# Minibinder variants against an LTXXQ motif family protein

The target was an LTXXQ motif family protein from Flavobacterium branchiophilum.

Target sequence: MKKIVLLAMILVGTTGFAQERKHRPEKGGMEQMSPEERDEMRLKRLTKDLNLDTKQQDQVRQLMAEQGKKRAAMMDERAKIMEAKKAERKAMRDQMQAERDAADQQLKTILNADQWAKFEKIKAERKDKREAFKAEKRDRGHEKKEAMMEK

Starting binder sequence: MTKAQELKLMLDGIEESLKYIQKIEFPEEKQEMIFETGDEFNDALDHVKKDKISFDLYFNLADAVDLADKGKVDEALEALQKTIKDVKREFLGQ

The predicted pose of the binder on its target:
Amino acid sequence: MKKIVLLAMILVGTTGFAQERKHRPEKGGMEQMSPEERDEMRLKRLTKDLNLDTKQQDQVRQLMAEQGKKRAAMMDERAKIMEAKKAERKAMRDQMQAERDAADQQLKTILNADQWAKFEKIKAERKDKREAFKAEKRDRGHEKKEAMMEK
Amino acid sequence: MTKAQELKLMLDGIEESLKYIQKIEFPEEKQEMIFETGDEFNDALDHVKKDKISFDLYFNLADAVDLADKGKVDEALEALQKTIKDVKREFLGQ
């Protein structure tokens, strides 16, 4: 009884999170089993180790399924929160850009024509530098991708 | 290419951007590019398996970008650099 409780706690608490953490470096490909397949493997192991009868096997299978459902619901809720945060960030960014544009229009009313032209030139030069960096980054990324594919 | 190779290319590009942003003199330029780089980082995380670890890293990324929103651009860069190290460790074995 104590061995069953300890093993179940390891399977539920440690195995659930440890599996998610440890699978990424090894599981970049097609080797991952579905959660249901993993649960059946765990059940087979537990059945052999503890000599579970058919009724106990059905009860443990249902317990694993219920815990899988709770994990899936938690992941779905986290995904919804994540998507809401992405949308909120985009809206905030758009608002910040509108505020900057409005501030620049106010600045235009303060500066004389020569000062405004210089300000515009400064902004354009800064933008050109950023765009040049982005273009160079794209070119380096394309070269790295081609080199990886040709090896 | 493998998914790990694709992720590595995306993270390399993000690291290049972070190094460039660190050299930018003006905080508003840093802030603007941090937002853009944050979007690239979100795209990279969308390519990994959705699990507790990837969601935790996603929220860490959101927190780092929030620092830039508050004008704390150097703290945001530091947090992004930490987050990219964590992604490499968890998903590329580094």

All structures and effects described here came from comparing computer predictions, and none was measured.

## Binder helix 2

The first variant, F35V in helix 2, was predicted to bind about as well as the starting design, which remained the incumbent, or best design so far. The phenylalanine had rested against target R93 and M96, whereas the shorter valine reached only R93. Binder A62 also met target K85, and binder Y20 left target R130. The aromatic ring appeared dispensable in this setting.

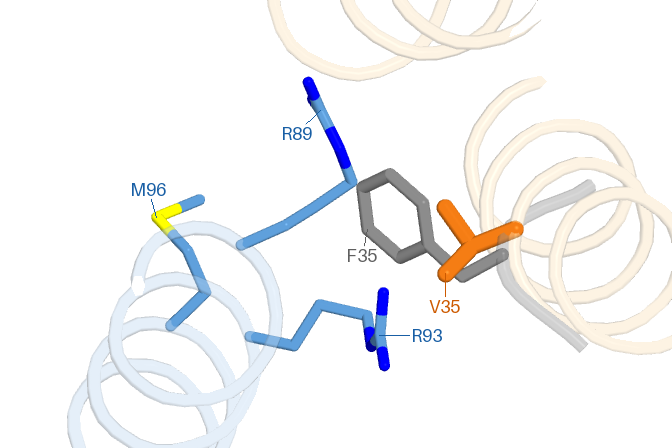
F35V is shown near target R89, R93 and M96, with the old side chain in gray, the new one in orange and target residues in blue. In every panel, a dashed line is a polar contact in that particular model; the text follows the consensus of the predictions, so the two can differ.

Combining G13D, F35Q and E36Y was predicted to impair binding severely. The variant could not be placed reliably on the target, so only its former contacts offer clues. G13 had grazed target K137, F35 had supplied nonpolar packing, and E36 had formed a salt bridge with target K134. Crowding at position 13, a polar group at 35 or the lost charge at 36 could each have contributed.

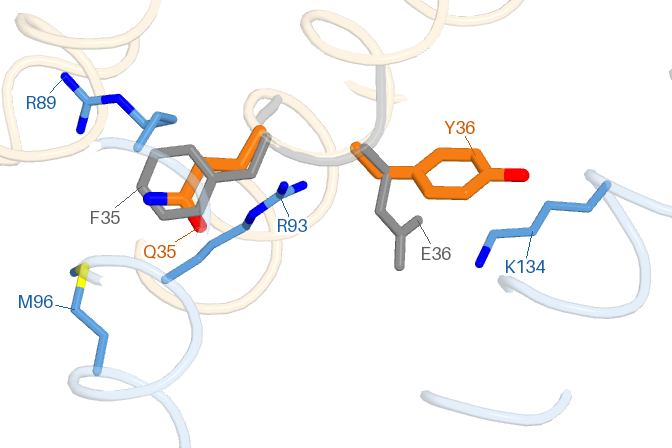
E36Y and F35Q are shown with target R89, R93, M96 and K134, with the variant laid onto the earlier design's pose.

G38A, also in helix 2, made no appreciable difference in silico. Neither glycine nor alanine held a consistent contact with the target, although binder I53 lost touch with target R21. Alanine generally suits a helix better than glycine, but no benefit showed here, and the mutation was not kept.

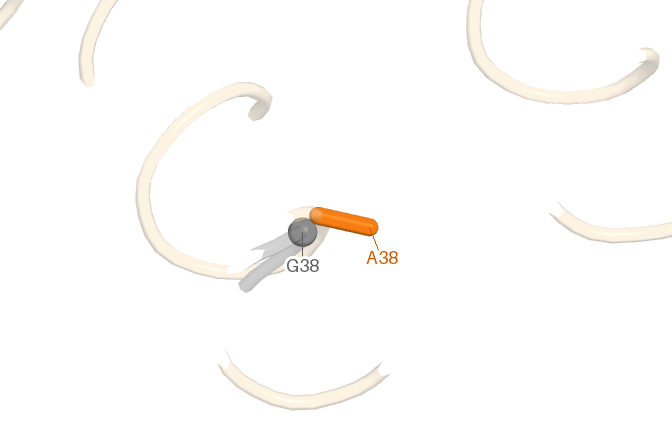
G38A is shown with no target residue near enough to be drawn.

## Helix 3, the loops and the chain ends

With F35I, K52E and D69N together, predicted stability stayed level with the incumbent's. Isoleucine preserved the contacts with target R93 and M96, suggesting that an aliphatic side chain could stand in for the ring. Loop residue 52 moved from target F17 to target M75. In helix 3, N69 stayed against target M92 but, being neutral, gave up the salt bridge to target R89. That bridge was either dispensable or offset by the other changes.

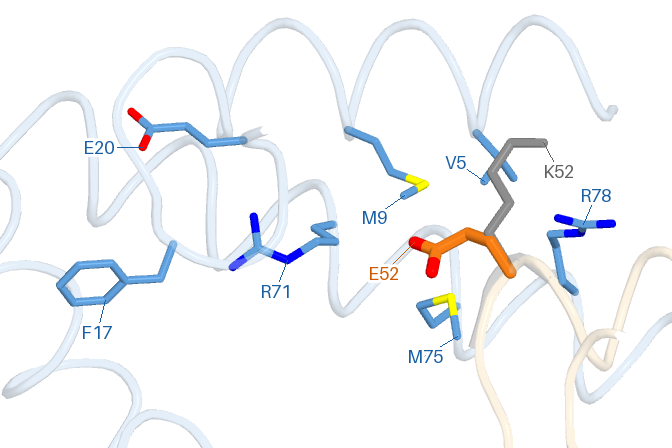
K52E is shown with nearby target residues including F17, R71, M75 and R78.

F91Y, in helix 4, left predicted binding essentially unchanged. The phenylalanine had only brushed target R24, and the tyrosine found no lasting partner, so its added hydroxyl seemed to have little to do at this edge of the interface.

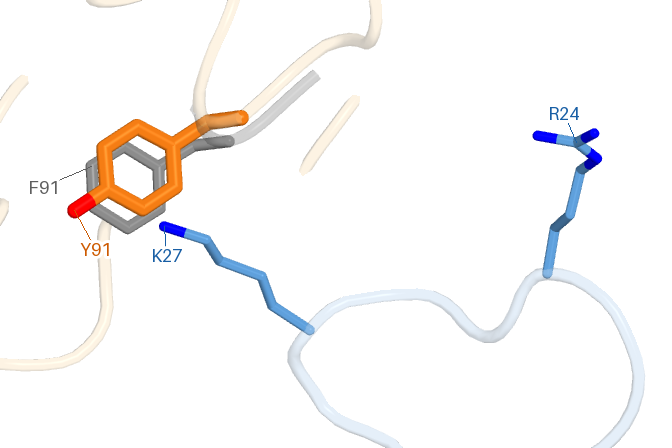
F91Y is shown beside target R24 and K27.

A variant carrying F26D, D69E and F91Y matched the incumbent in silico without displacing it. In the loop after helix 1, D26 kept contact with target R126 and added a salt bridge to it. E69 retained the bridge to target R89 but left M92, while Y91 again had no partner. The binder shifted, bringing its E28 and E32 into salt bridges with target R100. The new charge pairs brought no net gain, perhaps because exposed ion pairs compete with water.

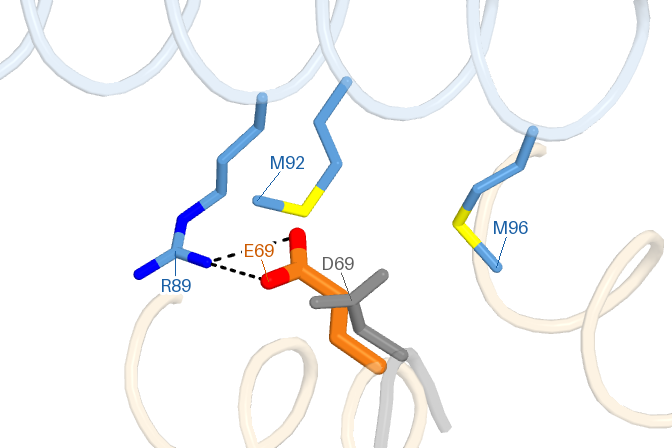
D69E is shown with target R89, M92 and M96.

M1Y, N42A and K49L were together predicted to destabilize the complex. At the N-terminus, tyrosine stayed against target K145 and exchanged M148 for M149. In helix 2, alanine lost the packing that N42 had made against target K86, and leucine removed a positive charge near target R38 without gaining a contact. The binder also moved, separating its F55 from target M75. Lost packing may have outweighed any relief of repulsion, though no mutation was isolated.

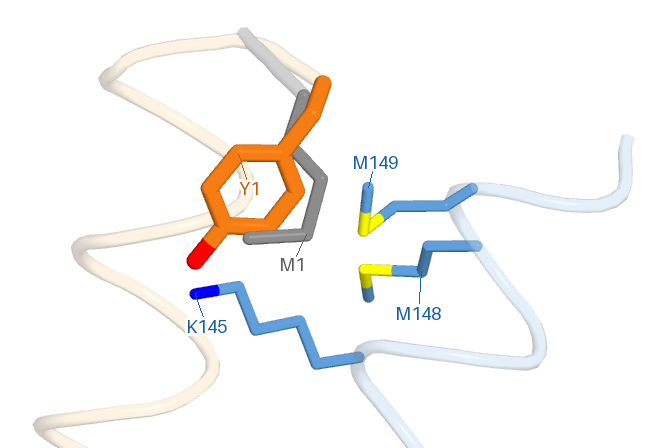
M1Y is shown with target K145, M148 and M149, with the old binder laid onto the new pose.

The combination D12E, V65I and D69E outperformed the incumbent in silico and replaced it. In helix 1, E12 preserved the salt bridge to target K144. In helix 3, I65 still lay against target R89, while E69 kept contact with target M92 but lost the bridge to R89. Binder M1 gained target M149, and binder Y20 left target R130. Each new side chain was larger by one carbon and chemically similar to the old, which may have refined the fit, but the contacts did not clearly explain the gain.

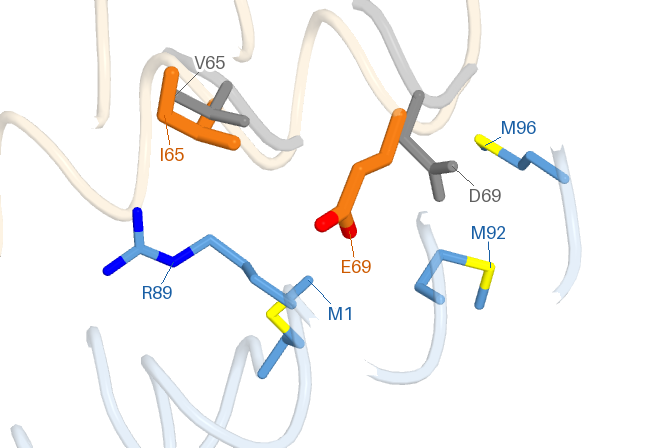
D69E and V65I are shown with target residues including R89, M92 and M96.

## Helices 1, 3 and 4

Introducing E12R, E16I and Y58L was predicted to destabilize the complex greatly, and no dependable binding arrangement emerged. In the incumbent, E12 and E16 had formed salt bridges with target K144 and R140, and Y58 in helix 3 had lain against target M82 and K86. Reversing one charge and removing another opposite such a basic surface was a plausible cause, although the smaller residue at 58 may also have mattered.

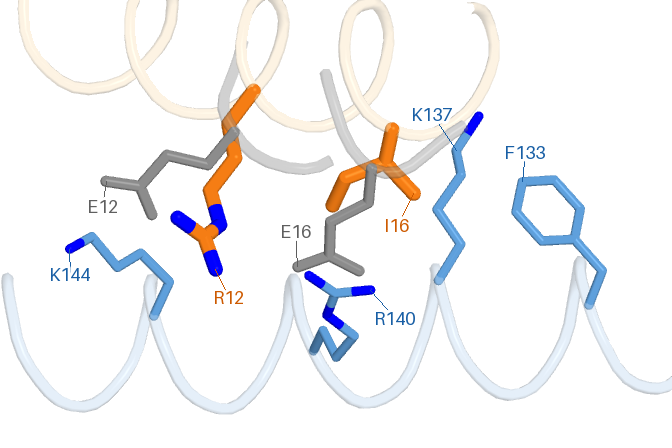
E16I and E12R are shown with target F133, K137, R140 and K144.

The variant with F35V, F55R and F91L underperformed in silico. F55, in helix 3, had nestled among target M75, R78, A79 and M82, whereas arginine reached only M74 and R78 in a shifted pose. V35 again lost target M96, and position 91 stayed clear of the target. Since F35V alone had been neutral earlier, the likeliest cause was a positive charge placed on a methionine-rich patch beside an arginine, though F55R was never tested alone.

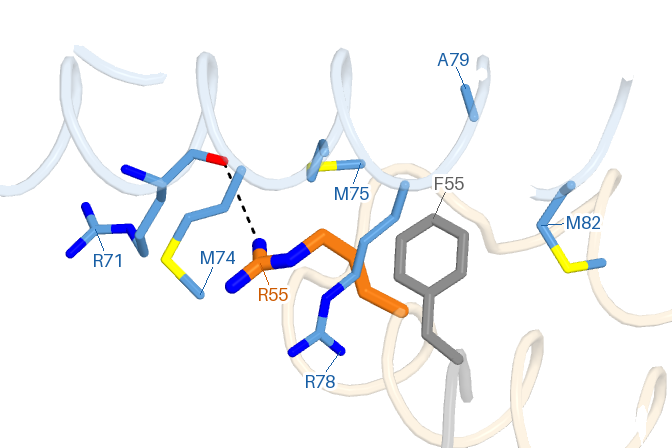
F55R is shown with target R71, M74, M75, R78, A79 and M82.

Applied alone to the updated incumbent, F91Y again had no clear effect on predicted binding and was not retained. Neither ring engaged the target consistently. Binder E29 lost its packing against target R130, apparently at little cost.

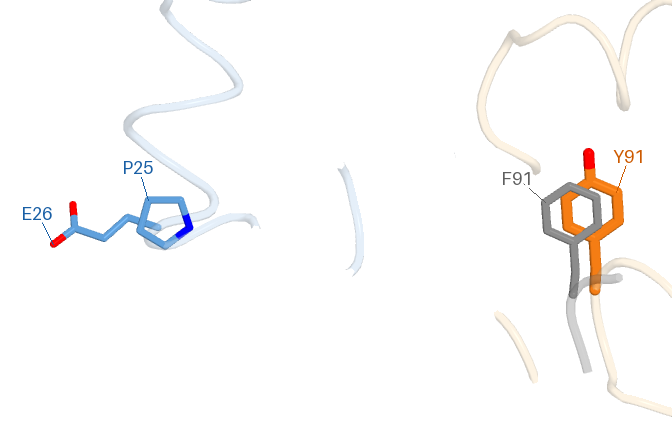
F91Y is shown near target P25 and E26.

L92F, at the neighboring position in helix 4, was predicted to improve binding and became part of the incumbent. Neither leucine nor phenylalanine made a stable target contact, so the effect was probably indirect. The binder settled differently: its Q5 met target M148, its Y20 regained target R130, and its F35 reached target R89. Meanwhile, binder S17 left target F133, and binder F55 left target R78 and A79. These exchanges did not show why the new arrangement was favored.

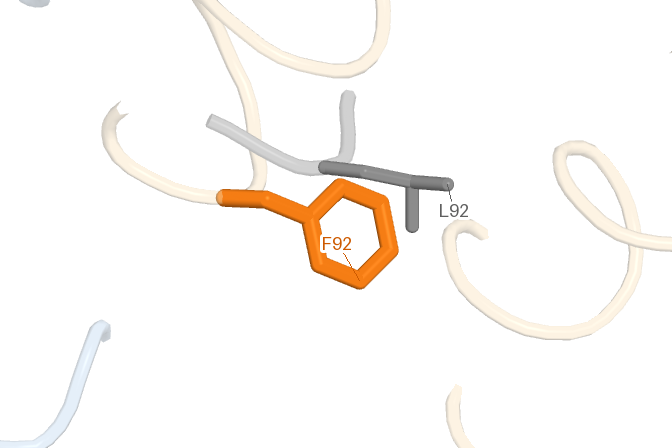
L92F is shown with the old binder laid onto the new pose and no target residue near enough to be drawn.

## Binder position 38 and target R89

On the incumbent carrying F92, G38A alone underperformed by a wide margin in silico. Glycine now sat at the fringe of target R89, but alanine made no lasting contact and the pose changed. Binder N42 lost its hydrogen bond to R89 and its contact with target K86, and binder L45 came away from target M82. A methyl group that had been harmless in the starting design seemed here to disturb the seating of helix 2.

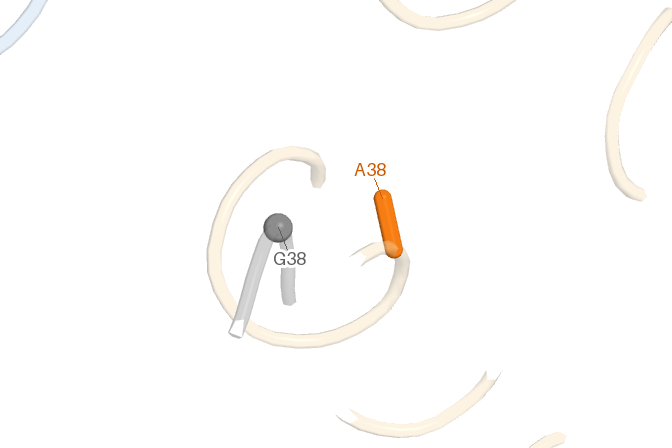
G38A is shown with the old binder laid onto the new pose and no target residue within drawing range.

A large impairment of binding was predicted for E12D, F26D and G38A together. D12 still bridged to target K144, but D26 made only glancing contact with target R126, against which the phenylalanine had rested. A38 did reach target R89, yet in the shifted pose binder N42 again lost its hydrogen bond to R89 and its contact with target K86, and binder F35 left target M96. The resemblance to G38A alone suggested a shared cause.

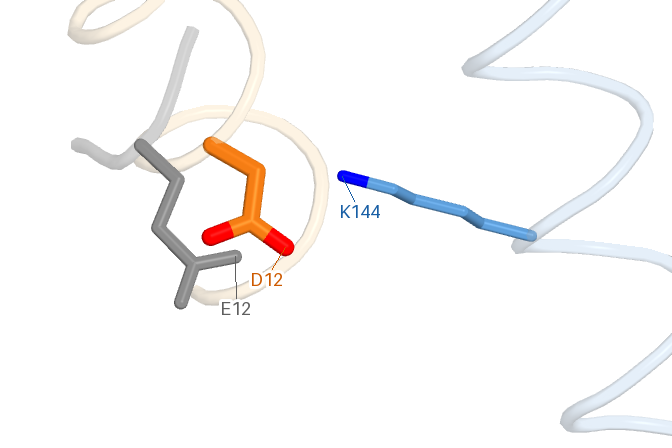
E12D is shown with target K144.

T2Y, G38Y and D39W, taken together, were predicted to destabilize the complex strongly. Near the N-terminus, Y2 lost the contact that threonine had made with target E31, while Y38 only skimmed target R89. W39 lay against target K86, replacing an aspartate that had bridged to both R89 and R93. The binder moved, and its N42 lost the hydrogen bond to R89. Bulky rings were probably a poor substitute for a carboxylate facing these arginines.

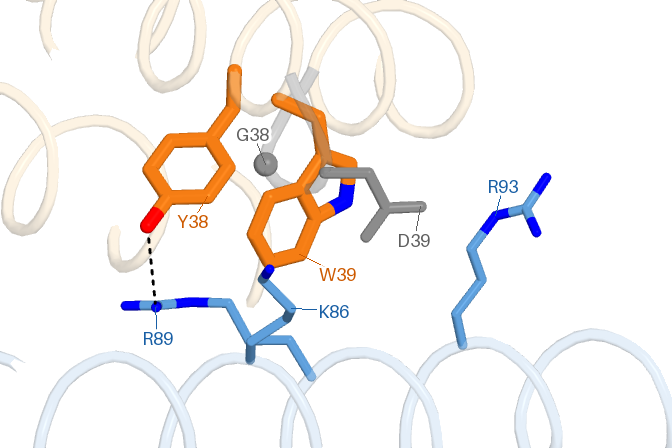
D39W and G38Y are shown with target K86, R89 and R93.

When G38A was joined by D51N and F91Y, the variant was predicted to stabilize the complex, and it became the incumbent. A38 rested against target R89, and this time binder N42 kept its hydrogen bond. N51, in helix 2, had no regular target contact, like the aspartate before it. Y91 only brushed target K27 and E31, where phenylalanine had pressed against E31. Binder Y58 gained a hydrogen bond to the backbone of target A79. Since G38A alone had fared so poorly on the same incumbent, its effect evidently depended on one or both companions, for reasons the contacts left open.

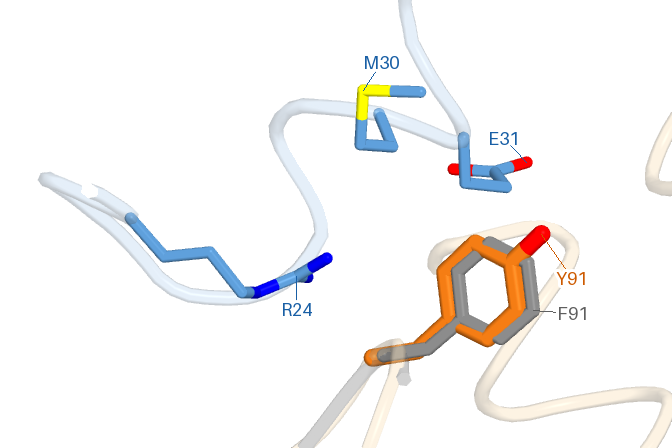
F91Y is shown with target R24, M30 and E31.

## Polar contacts around target K137

The set E16D, S17T and A38F fell far below the incumbent in silico. In helix 1, the shorter D16 kept its contact with target K137 and its bridge to R140 but no longer reached F133. T17 picked up F133 and preserved the hydrogen bond to K137. F38 lay against target R89, but the hydrogen bonds from binder N42 to R89 and from binder Y58 to target A79 disappeared. With the helix 1 contacts largely preserved, crowding at position 38 was a reasonable but unproven explanation.

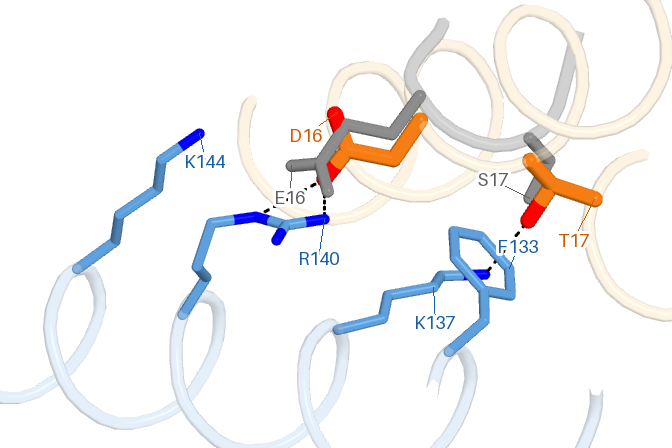
E16D and S17T are shown with target F133, K137, R140 and K144.

Binding was predicted to be impaired by E40M, K52N and D63N. Methionine in helix 2 abandoned the salt bridge to target K137, and binder S17 lost its hydrogen bond to the same lysine. In helix 3, N63 made a hydrogen bond to target R78 in place of a salt bridge. N52 preserved the contact with target P35 and the backbone hydrogen bond to target R38. The loss of acidic partners therefore seemed more likely to blame than the loop mutation.

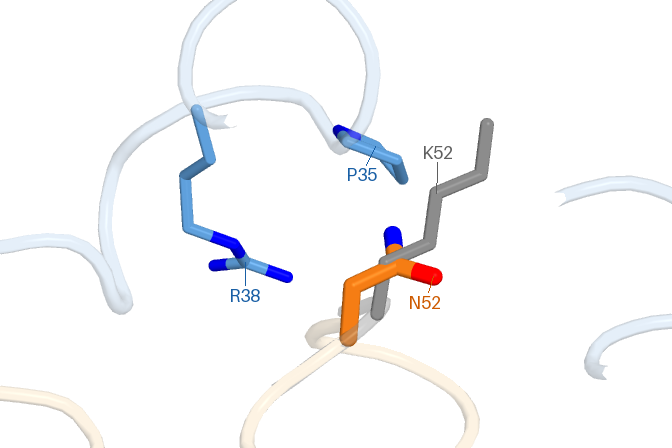
K52N is shown with target P35 and R38.

## The resulting interface

The best design overall carried D12E, G38A, D51N, V65I, D69E, F91Y and L92F. It outperformed the starting design by a large margin in silico, and its interface was predicted with confidence.

Final binder sequence: MTKAQELKLMLEGIEESLKYIQKIEFPEEKQEMIFETADEFNDALDHVKKNKISFDLYFNLADAIDLAEKGKVDEALEALQKTIKDVKREYFGQ

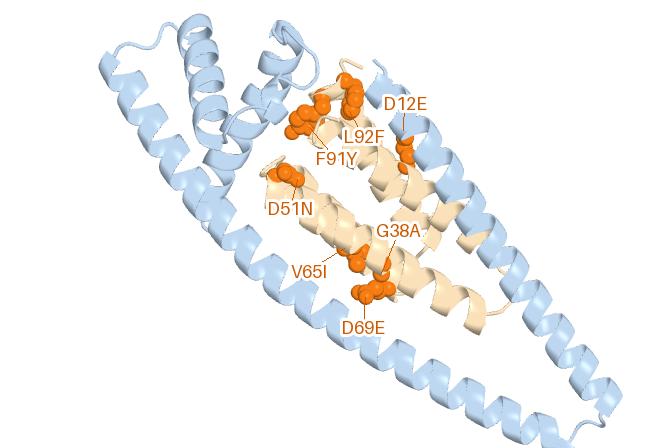
The whole complex is shown with the target in pale blue, the binder in pale orange and side chains that differ from the start as orange spheres.

The predictions favored acidic side chains opposite the target's lysines and arginines. Binder E12 and E16 paired with target K144 and R140, and binder E29, E36 and E40 with target R130, K134 and K137. Binder E32, D39 and E69 served target R89 and R93, while binder D63 and D66 served target R78 and K85. Variants that removed the charge at positions 12 and 16, 36, 39, or 40 and 63 all did worse in silico, though always with other mutations present. Position 69 was more forgiving, and extra salt bridges did not guarantee a gain.

Nonpolar side chains were favored over the target's methionines and F133. Binder M1 and L9 covered target M148, binder Y20 and M33 met target F133, and binder F35 lay across target M92 and M96, although valine or isoleucine sufficed there in the starting design. Binder L45, F55, Y58, F59 and I65 shared the stretch from target M74 to M82.

In the later pose, the predictions favored a small residue at binder position 38 and an intact hydrogen bond from binder N42 to target R89. Combinations with aromatic rings at 38 or 39, or arginine at 12 or 55, were disfavored. Alanine at 38 was favored only alongside N51 and Y91, so the predictions supported keeping those three together, along with the F92 on which they were built.